Reshaping a minibinder against a Brachyspira leucine-rich repeat protein

A surface that mixes tyrosines with charged side chains asks two things of a binder: it must cover aromatic rings, and it must accommodate polar groups that would otherwise be content in water. That is the problem posed by this largely loop-built site on a BspA family leucine-rich repeat surface protein from an uncultured Brachyspira species.

Target sequence: MRKEFQPKTREELLKLLKYEDINLGSIDTSFITNMSVLCKYSKRKDFSGIETWDTSNVEKMEYMFYGAQKFNQNINNWNIDKLKYVYDMFGNTLALDGNNVIEIYLKFYCNKNTKKAFKQLDNLLNKSNDIKKFYQAALRYNKKSAAEIIKKIENNYYDELKDLI

Starting binder, 63 residues: MLTEDEKFVAGIIEELRKKLEKAKSKEEQRRIVDKFIDRFEGNDKLLDIFLERLEDLMEEFDA

In silico complex, binder last:
Amino acid sequence: MRKEFQPKTREELLKLLKYEDINLGSIDTSFITNMSVLCKYSKRKDFSGIETWDTSNVEKMEYMFYGAQKFNQNINNWNIDKLKYVYDMFGNTLALDGNNVIEIYLKFYCNKNTKKAFKQLDNLLNKSNDIKKFYQAALRYNKKSAAEIIKKIENNYYDELKDLI
Amino acid sequence: MLTEDEKFVAGIIEELRKKLEKAKSKEEQRRIVDKFIDRFEGNDKLLDIFLERLEDLMEEFDA
């Protein structure tokens, strides 16, 4: 009753998303394991409600928001414990503030794909509107694989950070 | 020990590689990849195989 729709497959979920006016918070995504390409080139202007999606069983999110130019919803609370594939998930997301997805990047790249952690976090930093907030998130995570981006921020953005010290 | 689906996708990956080698910009590469992804519409099984192989392929062009 709280959720109007409960798609069982990626294809059913994709069909629902073709309705640009659907309330994303009305969708129970708990059965979904694959969200690849789901919102690629989405013209949706408001992604409100997507933050409530249950992503705990999702393994694939490649290209999920690629080219979704209005996407800027905070999804840092998403459970990505089973997430394995994220290639180009946010490619060409022109409106995205990196701080709205920083926890996904920290959890995925600093724990699961540490070889790419610095490059991916640096790319996200370049899309971030608040360097202090980004820095504080990286510090709270305090993983060896995040140390390089933390040092780059301290060296290159000292003037923005001195109020924190 | 490739399945028939894996063999089919491997051929598509090689077709993509050849087009990516001729691309003159990152933007052109992304446009090419977009078209290849669209070819798997309605076939999540083949799409899954393709996307897993795509990441490995794109690392060759990002190095």

Every structure and outcome here is a computer prediction, and none comes from an experiment. Each mutant is built on the baseline, the best design so far, and compared with it. Residues belong to the binder unless identified as the target's.

At the start, the binder's second helix lays Ile37 on the target's Val37 and Tyr63. Its third helix sets Leu54 and Met58 against target tyrosines, while Asp44, Glu52, Glu55 and Glu59 pair with positive charges on the target.

With isoleucine in place of Leu47 and methionine in place of Leu54, the mutant underperforms in silico. Leu47 only grazes the target's Arg10 and Val37, while Leu54 rests on its Tyr63 and Tyr87. Both mutations preserve hydrophobic character, yet no reliable binding arrangement emerges, and their effects cannot be separated.

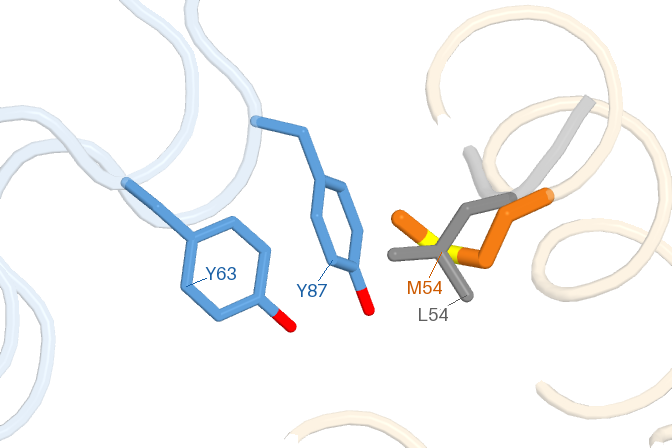
Methionine in place of Leu54 beside target Tyr63 and Tyr87, with the old side chain gray, the new one orange and target residues blue. Here and below, any dashes link polar atoms that lie close in one sampled model; the text goes by what most predictions agree on, which may be fewer bonds.

Tryptophan in place of Asp38 leaves predicted affinity about the same. The aspartate, on the second helix, barely reaches the target's Lys40, and the large ring finds no lasting partner. Arg30 also slips off the target's Tyr66, without evident cost.

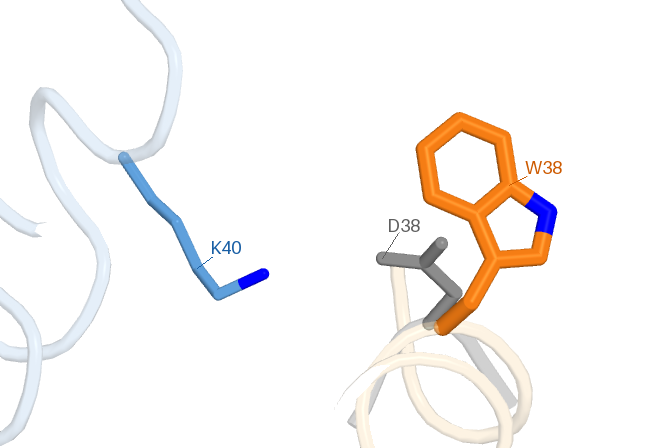
Tryptophan in place of Asp38, near target Lys40.

Glutamine in place of Glu52, together with tryptophan in place of Leu54, gives far lower predicted affinity. The complex can no longer be modelled with confidence. Glutamine cannot keep the salt bridge to the target's Lys60, and tryptophan may crowd the target's Tyr63 and Tyr87; either could be responsible.

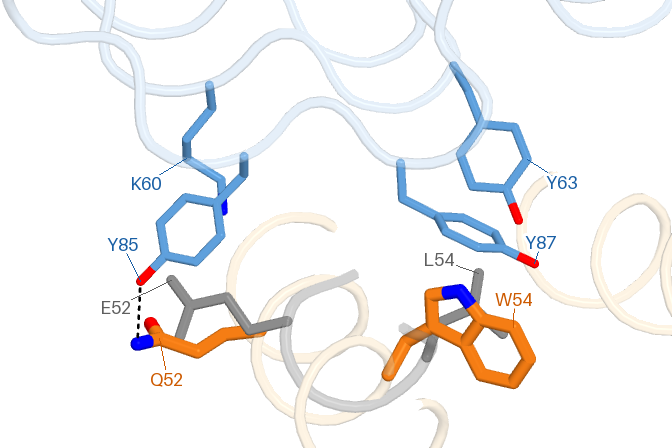
Glutamine in place of Glu52 and tryptophan in place of Leu54, with target Lys60, Tyr63, Tyr85 and Tyr87.

Glutamine in place of Asp38 makes little difference in silico. Like tryptophan, it forms no steady contact, suggesting that position 38 contributes little in this pose.

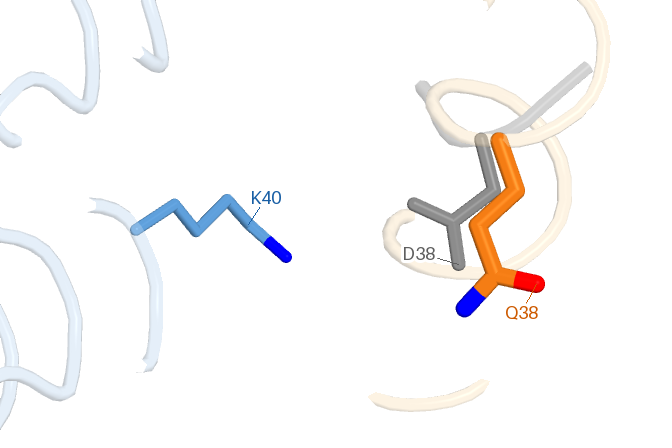
Glutamine in place of Asp38, near target Lys40.

Methionine in place of Ile37 outperforms the baseline in silico and is carried forward. Both side chains lie against the target's Val37 and Tyr63, so the partners alone do not explain the gain. The flexible methionine may simply settle better on this patch.

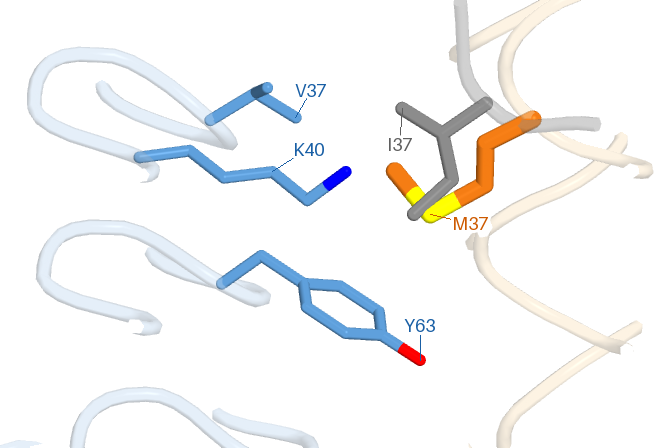
Methionine in place of Ile37, with target Val37, Lys40 and Tyr63.

For isoleucine in place of Met37, glycine in place of Asp44 and isoleucine in place of Met58, predicted affinity is lower. Position 37 loses the target's Val37, while Ile58 stays on its Tyr87. Glycine gives up the salt bridge to the target's Arg10, though Asp48 takes it over. Reversing the previous gain plausibly accounts for part of the drop.

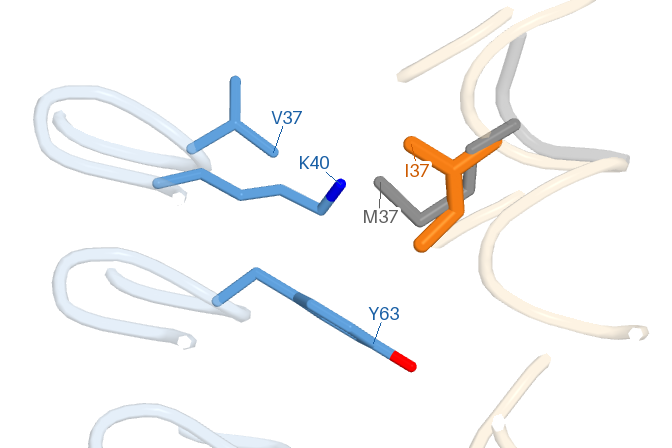
Isoleucine in place of Met37, with target Val37, Lys40 and Tyr63.

Valine in place of Leu47 underperforms in silico. The shorter side chain loses leucine's light touch on the target's Val37, and Arg30 loses a hydrogen bond to the target's Asn92. A new bond from Glu55 to the backbone of the target's Tyr87 does not compensate. Valine's weaker preference for helices may also matter.

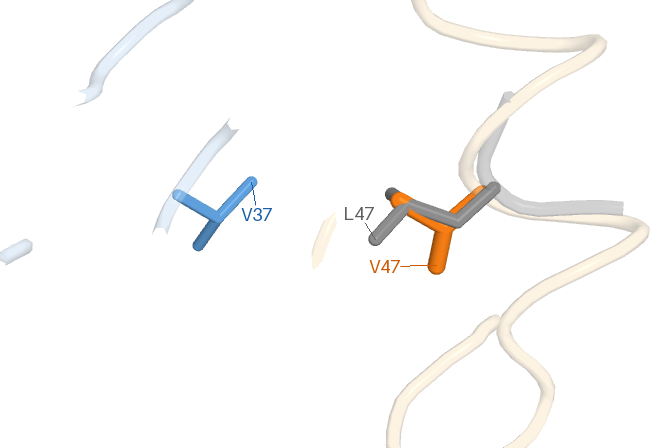
Valine in place of Leu47, near target Val37.

Combining lysine in place of Asp34, tyrosine in place of Leu47 and aspartate in place of Glu52 lowers predicted affinity sharply. No dependable pose remains. Lysine puts a positive charge where Asp34 pairs with the target's Lys40, tyrosine adds bulk near its Val37, and aspartate shortens the reach to its Lys60. Each is a possible liability.

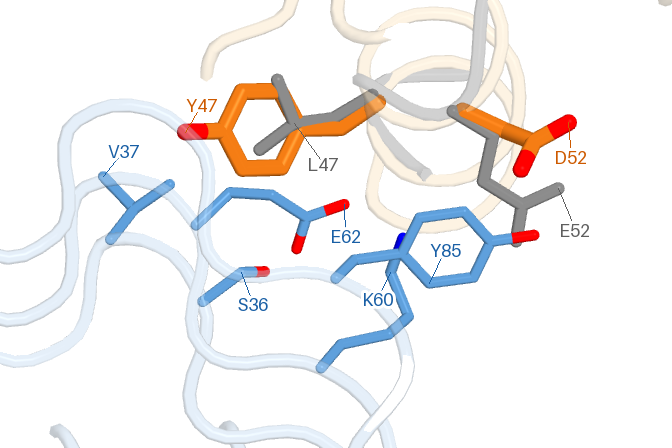
Aspartate in place of Glu52 and tyrosine in place of Leu47, overlaid on the baseline pose with target Ser36, Val37, Lys60, Glu62 and Tyr85.

With phenylalanine in place of Leu54, the mutant underperforms badly in silico. Leucine's packing on the target's Tyr63 and Tyr87 gives way to an uncertain pose. An aromatic residue looks like a natural partner for tyrosines, but this single mutation suggests that a rigid ring does not fit here.

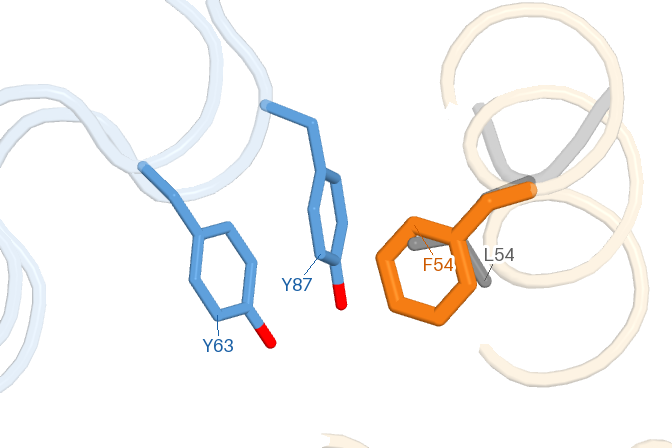
Phenylalanine in place of Leu54, with target Tyr63 and Tyr87.

Alanine in place of Asp34 raises predicted affinity and enters the baseline. It surrenders a salt bridge to the target's Lys40 and a hydrogen bond to its Tyr41, keeping only the packing on that ring. The binder shifts: Asp38 now pairs with the target's Lys40, Arg30 bonds to its Tyr66 through a backbone group, and Glu52 leaves its Lys60. A small side chain seems to permit a better seating, worth more than the polar contacts lost.

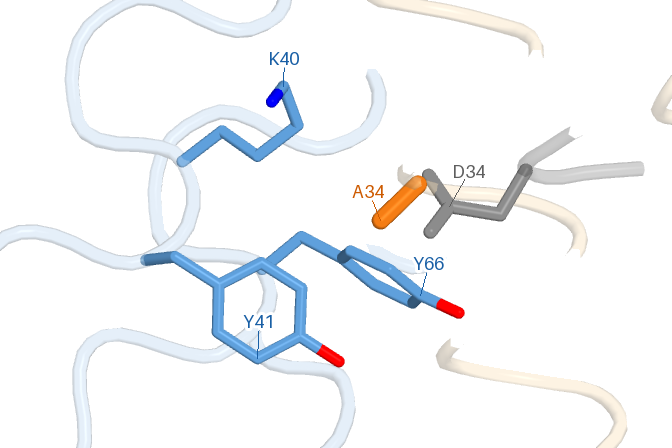
Alanine in place of Asp34, with target Lys40, Tyr41 and Tyr66.

Asparagine in place of Met37, methionine in place of Glu55 and valine in place of Asp62 together give much lower predicted affinity. The binder has no convincing placement. A polar group replaces the packing on the target's Lys40 and Tyr63, while nonpolar groups replace the salt bridge to its Lys116 and the hydrogen bond to its Tyr87. Any of these mismatches could matter.

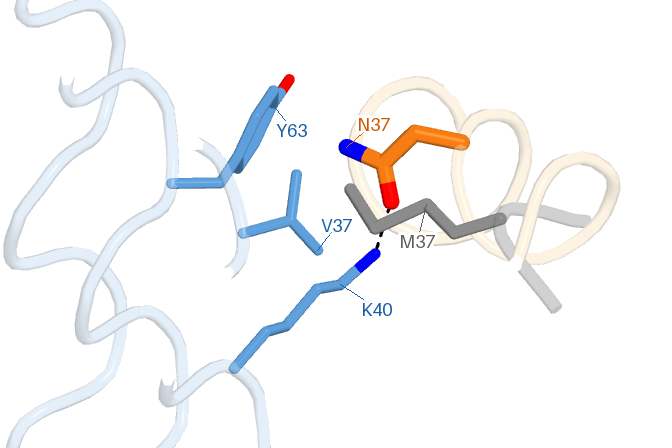
Asparagine in place of Met37, with target Val37, Lys40 and Tyr63.

The mutant with glutamate in place of Leu51, lysine in place of Glu55 and serine in place of Asp62 underperforms by a wide margin in silico. Its pose is also unresolved. Leu51 covers the target's Val37 and Tyr63, where burying a charge is probably costly, but the pairing with the target's Lys116 and the bond to its Tyr87 are disturbed too.

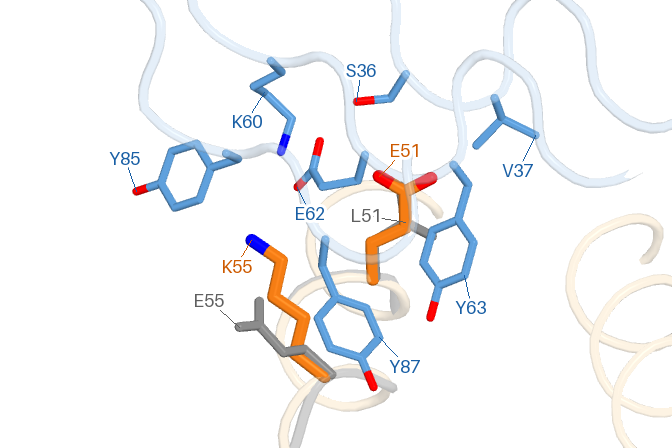
Glutamate in place of Leu51 and lysine in place of Glu55, overlaid on the baseline pose with target Ser36, Val37, Lys60, Glu62, Tyr63, Tyr85 and Tyr87.

With phenylalanine in place of Ala34, methionine in place of Leu54 and glutamine in place of Glu59, predicted affinity falls steeply. Phe34 trades the target's Tyr41 for its Lys40, Tyr63 and Tyr66, and Met54 adds its Tyr87. However, Gln59 loses the salt bridge to the target's Lys116, and Glu55 sits close to its like-charged Glu62. More packing does not guarantee a better interface.

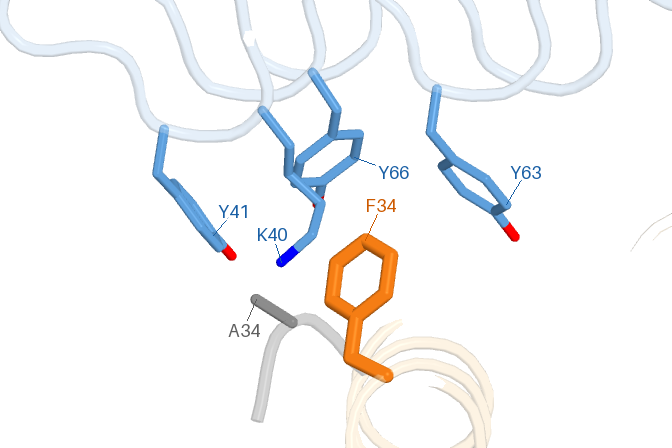
Phenylalanine in place of Ala34, with target Lys40, Tyr41, Tyr63 and Tyr66.

Alanine in place of Asp38 plus valine in place of Leu54 greatly underperforms in silico. Alanine removes the salt bridge to the target's Lys40, valine moves from its Tyr63 to its Tyr87, and the binder shifts. Position 38 was tolerant before it acquired that bridge and may no longer be, although valine could equally be the cause.

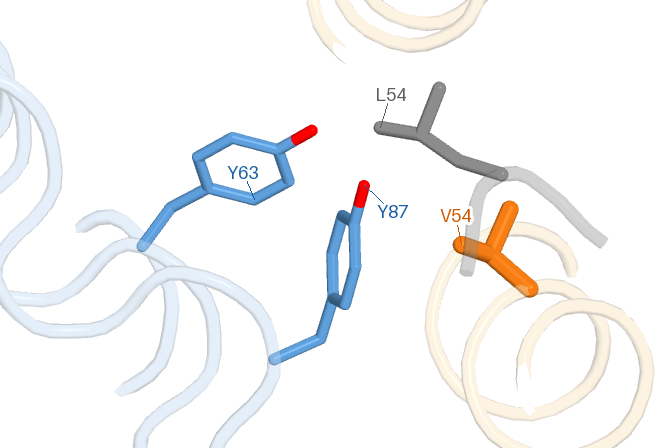
Valine in place of Leu54, with target Tyr63 and Tyr87.

Valine in place of Met37 plus asparagine in place of Leu54 greatly outperforms the baseline in silico, and both are kept. Valine packs on the target's Val37 and Tyr63, while asparagine only brushes its Tyr63 and Tyr87. The pose moves again: Arg30 leaves the target's Tyr66, Ala34 meets that ring and makes a backbone hydrogen bond with the target's Lys40, and Asp38 bonds to its Tyr41. The two compact residues may jointly let the helices reseat, but neither can be credited alone.

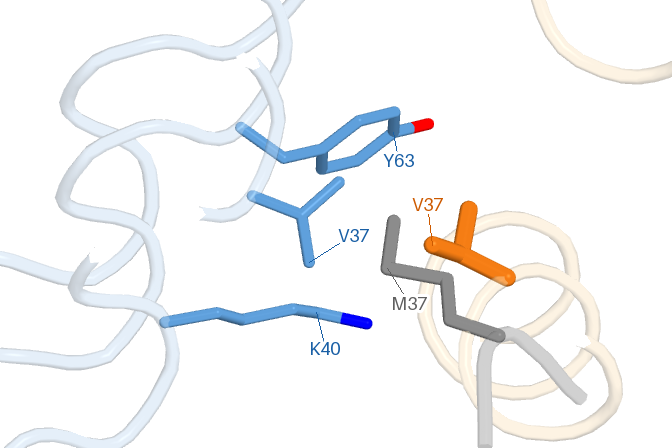
Valine in place of Met37, with target Val37, Lys40 and Tyr63.

Predicted affinity is higher with alanine in place of Val33, methionine in place of Arg53 and arginine in place of Glu55, and all three join the baseline. Position 33 still only skims the target's Tyr63, and position 53 stays out of steady contact. Arg55 keeps the packing on the target's Tyr85 and adds a salt bridge to its Glu62, despite its Lys60 nearby. Asn54 also gains a hydrogen bond to the target's Tyr63. The charge reversal is an attractive explanation, though it is not tested by itself.

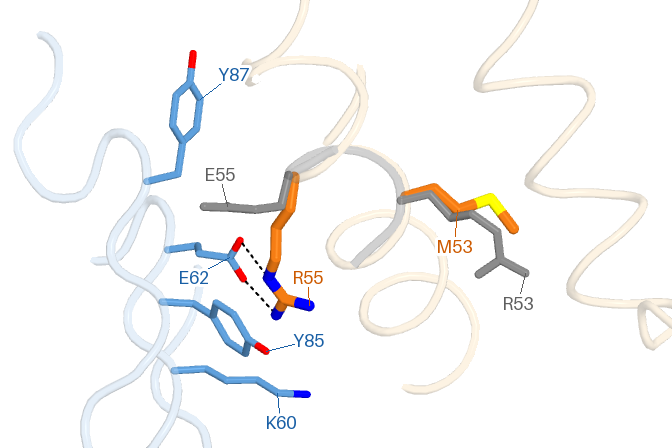
Arginine in place of Glu55 and methionine in place of Arg53, with target Lys60, Glu62, Tyr85 and Tyr87.

Lysine in place of Arg31 leaves predicted affinity essentially unchanged, so arginine stays. Both are positive and barely reach the target's Tyr66, with lysine also grazing its Asn92, as suits a peripheral position.

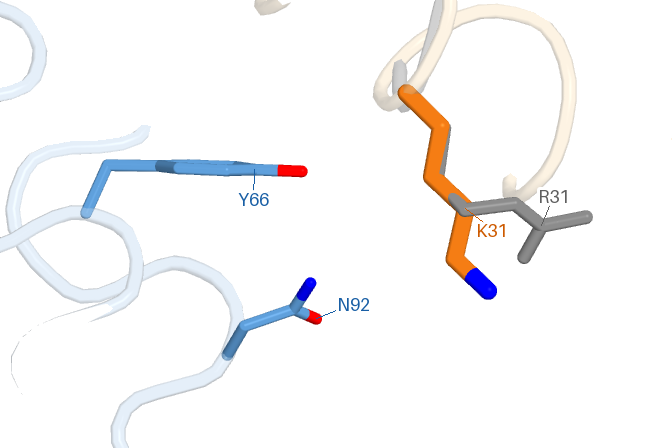
Lysine in place of Arg31, with target Tyr66 and Asn92.

Phenylalanine in place of Leu47 brings a large drop in predicted affinity. The ring keeps the target's Val37 and adds its Ser36, but the binder shifts, and Asn54 and Asp62 lose their hydrogen bonds to the target's Tyr63 and Tyr87. Every mutant that replaces Leu47 underperforms, suggesting that leucine's particular shape suits this spot.

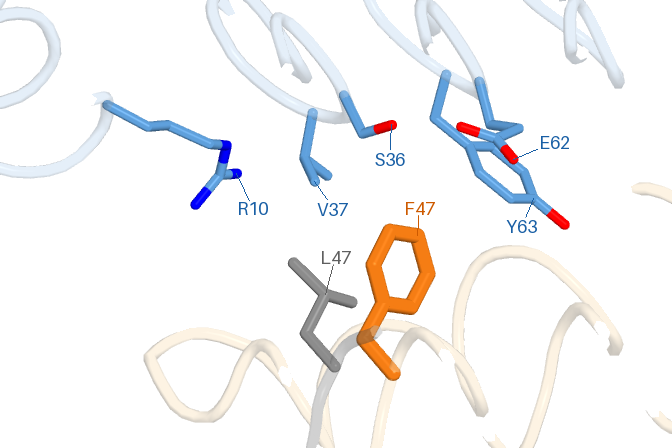
Phenylalanine in place of Leu47, with target Arg10, Ser36, Val37, Glu62 and Tyr63.

The best design overall carries Ala33, Ala34, Val37, Met53, Asn54 and Arg55. Its interface is confidently modelled, and its predicted affinity is far higher than at the start.

Final binder: MLTEDEKFVAGIIEELRKKLEKAKSKEEQRRIAAKFVDRFEGNDKLLDIFLEMNRDLMEEFDA

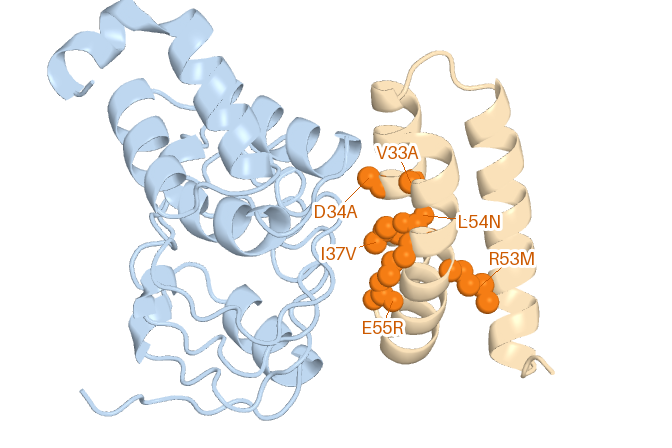
The whole final complex, with the target pale blue, the binder pale orange and side chains that differ from the start as orange spheres.

The predictions favor a compact, largely nonpolar center against the target's Val37, Tyr63 and Tyr66: alanine at binder position 34, valine at 37, and leucine at 47 and 51. Asparagine at 54, favored alongside the binder's Val37, offers a hydrogen bond to the target's Tyr63, while Met58 covers its Tyr87.

Around this center, the favored design matches polar partners individually. Asp38 meets the target's Lys40 and Tyr41, Asp44 its Arg10, Asp48 its Asn34, Arg55 its Glu62, Glu59 its Lys116 and Asp62 its Tyr87. The clearest things to avoid are aromatic rings at 47 or 54 and valine at 47. On weaker evidence from combined mutations, the predictions also disfavor a large residue at 34, a polar one at 37 and a charge at 51.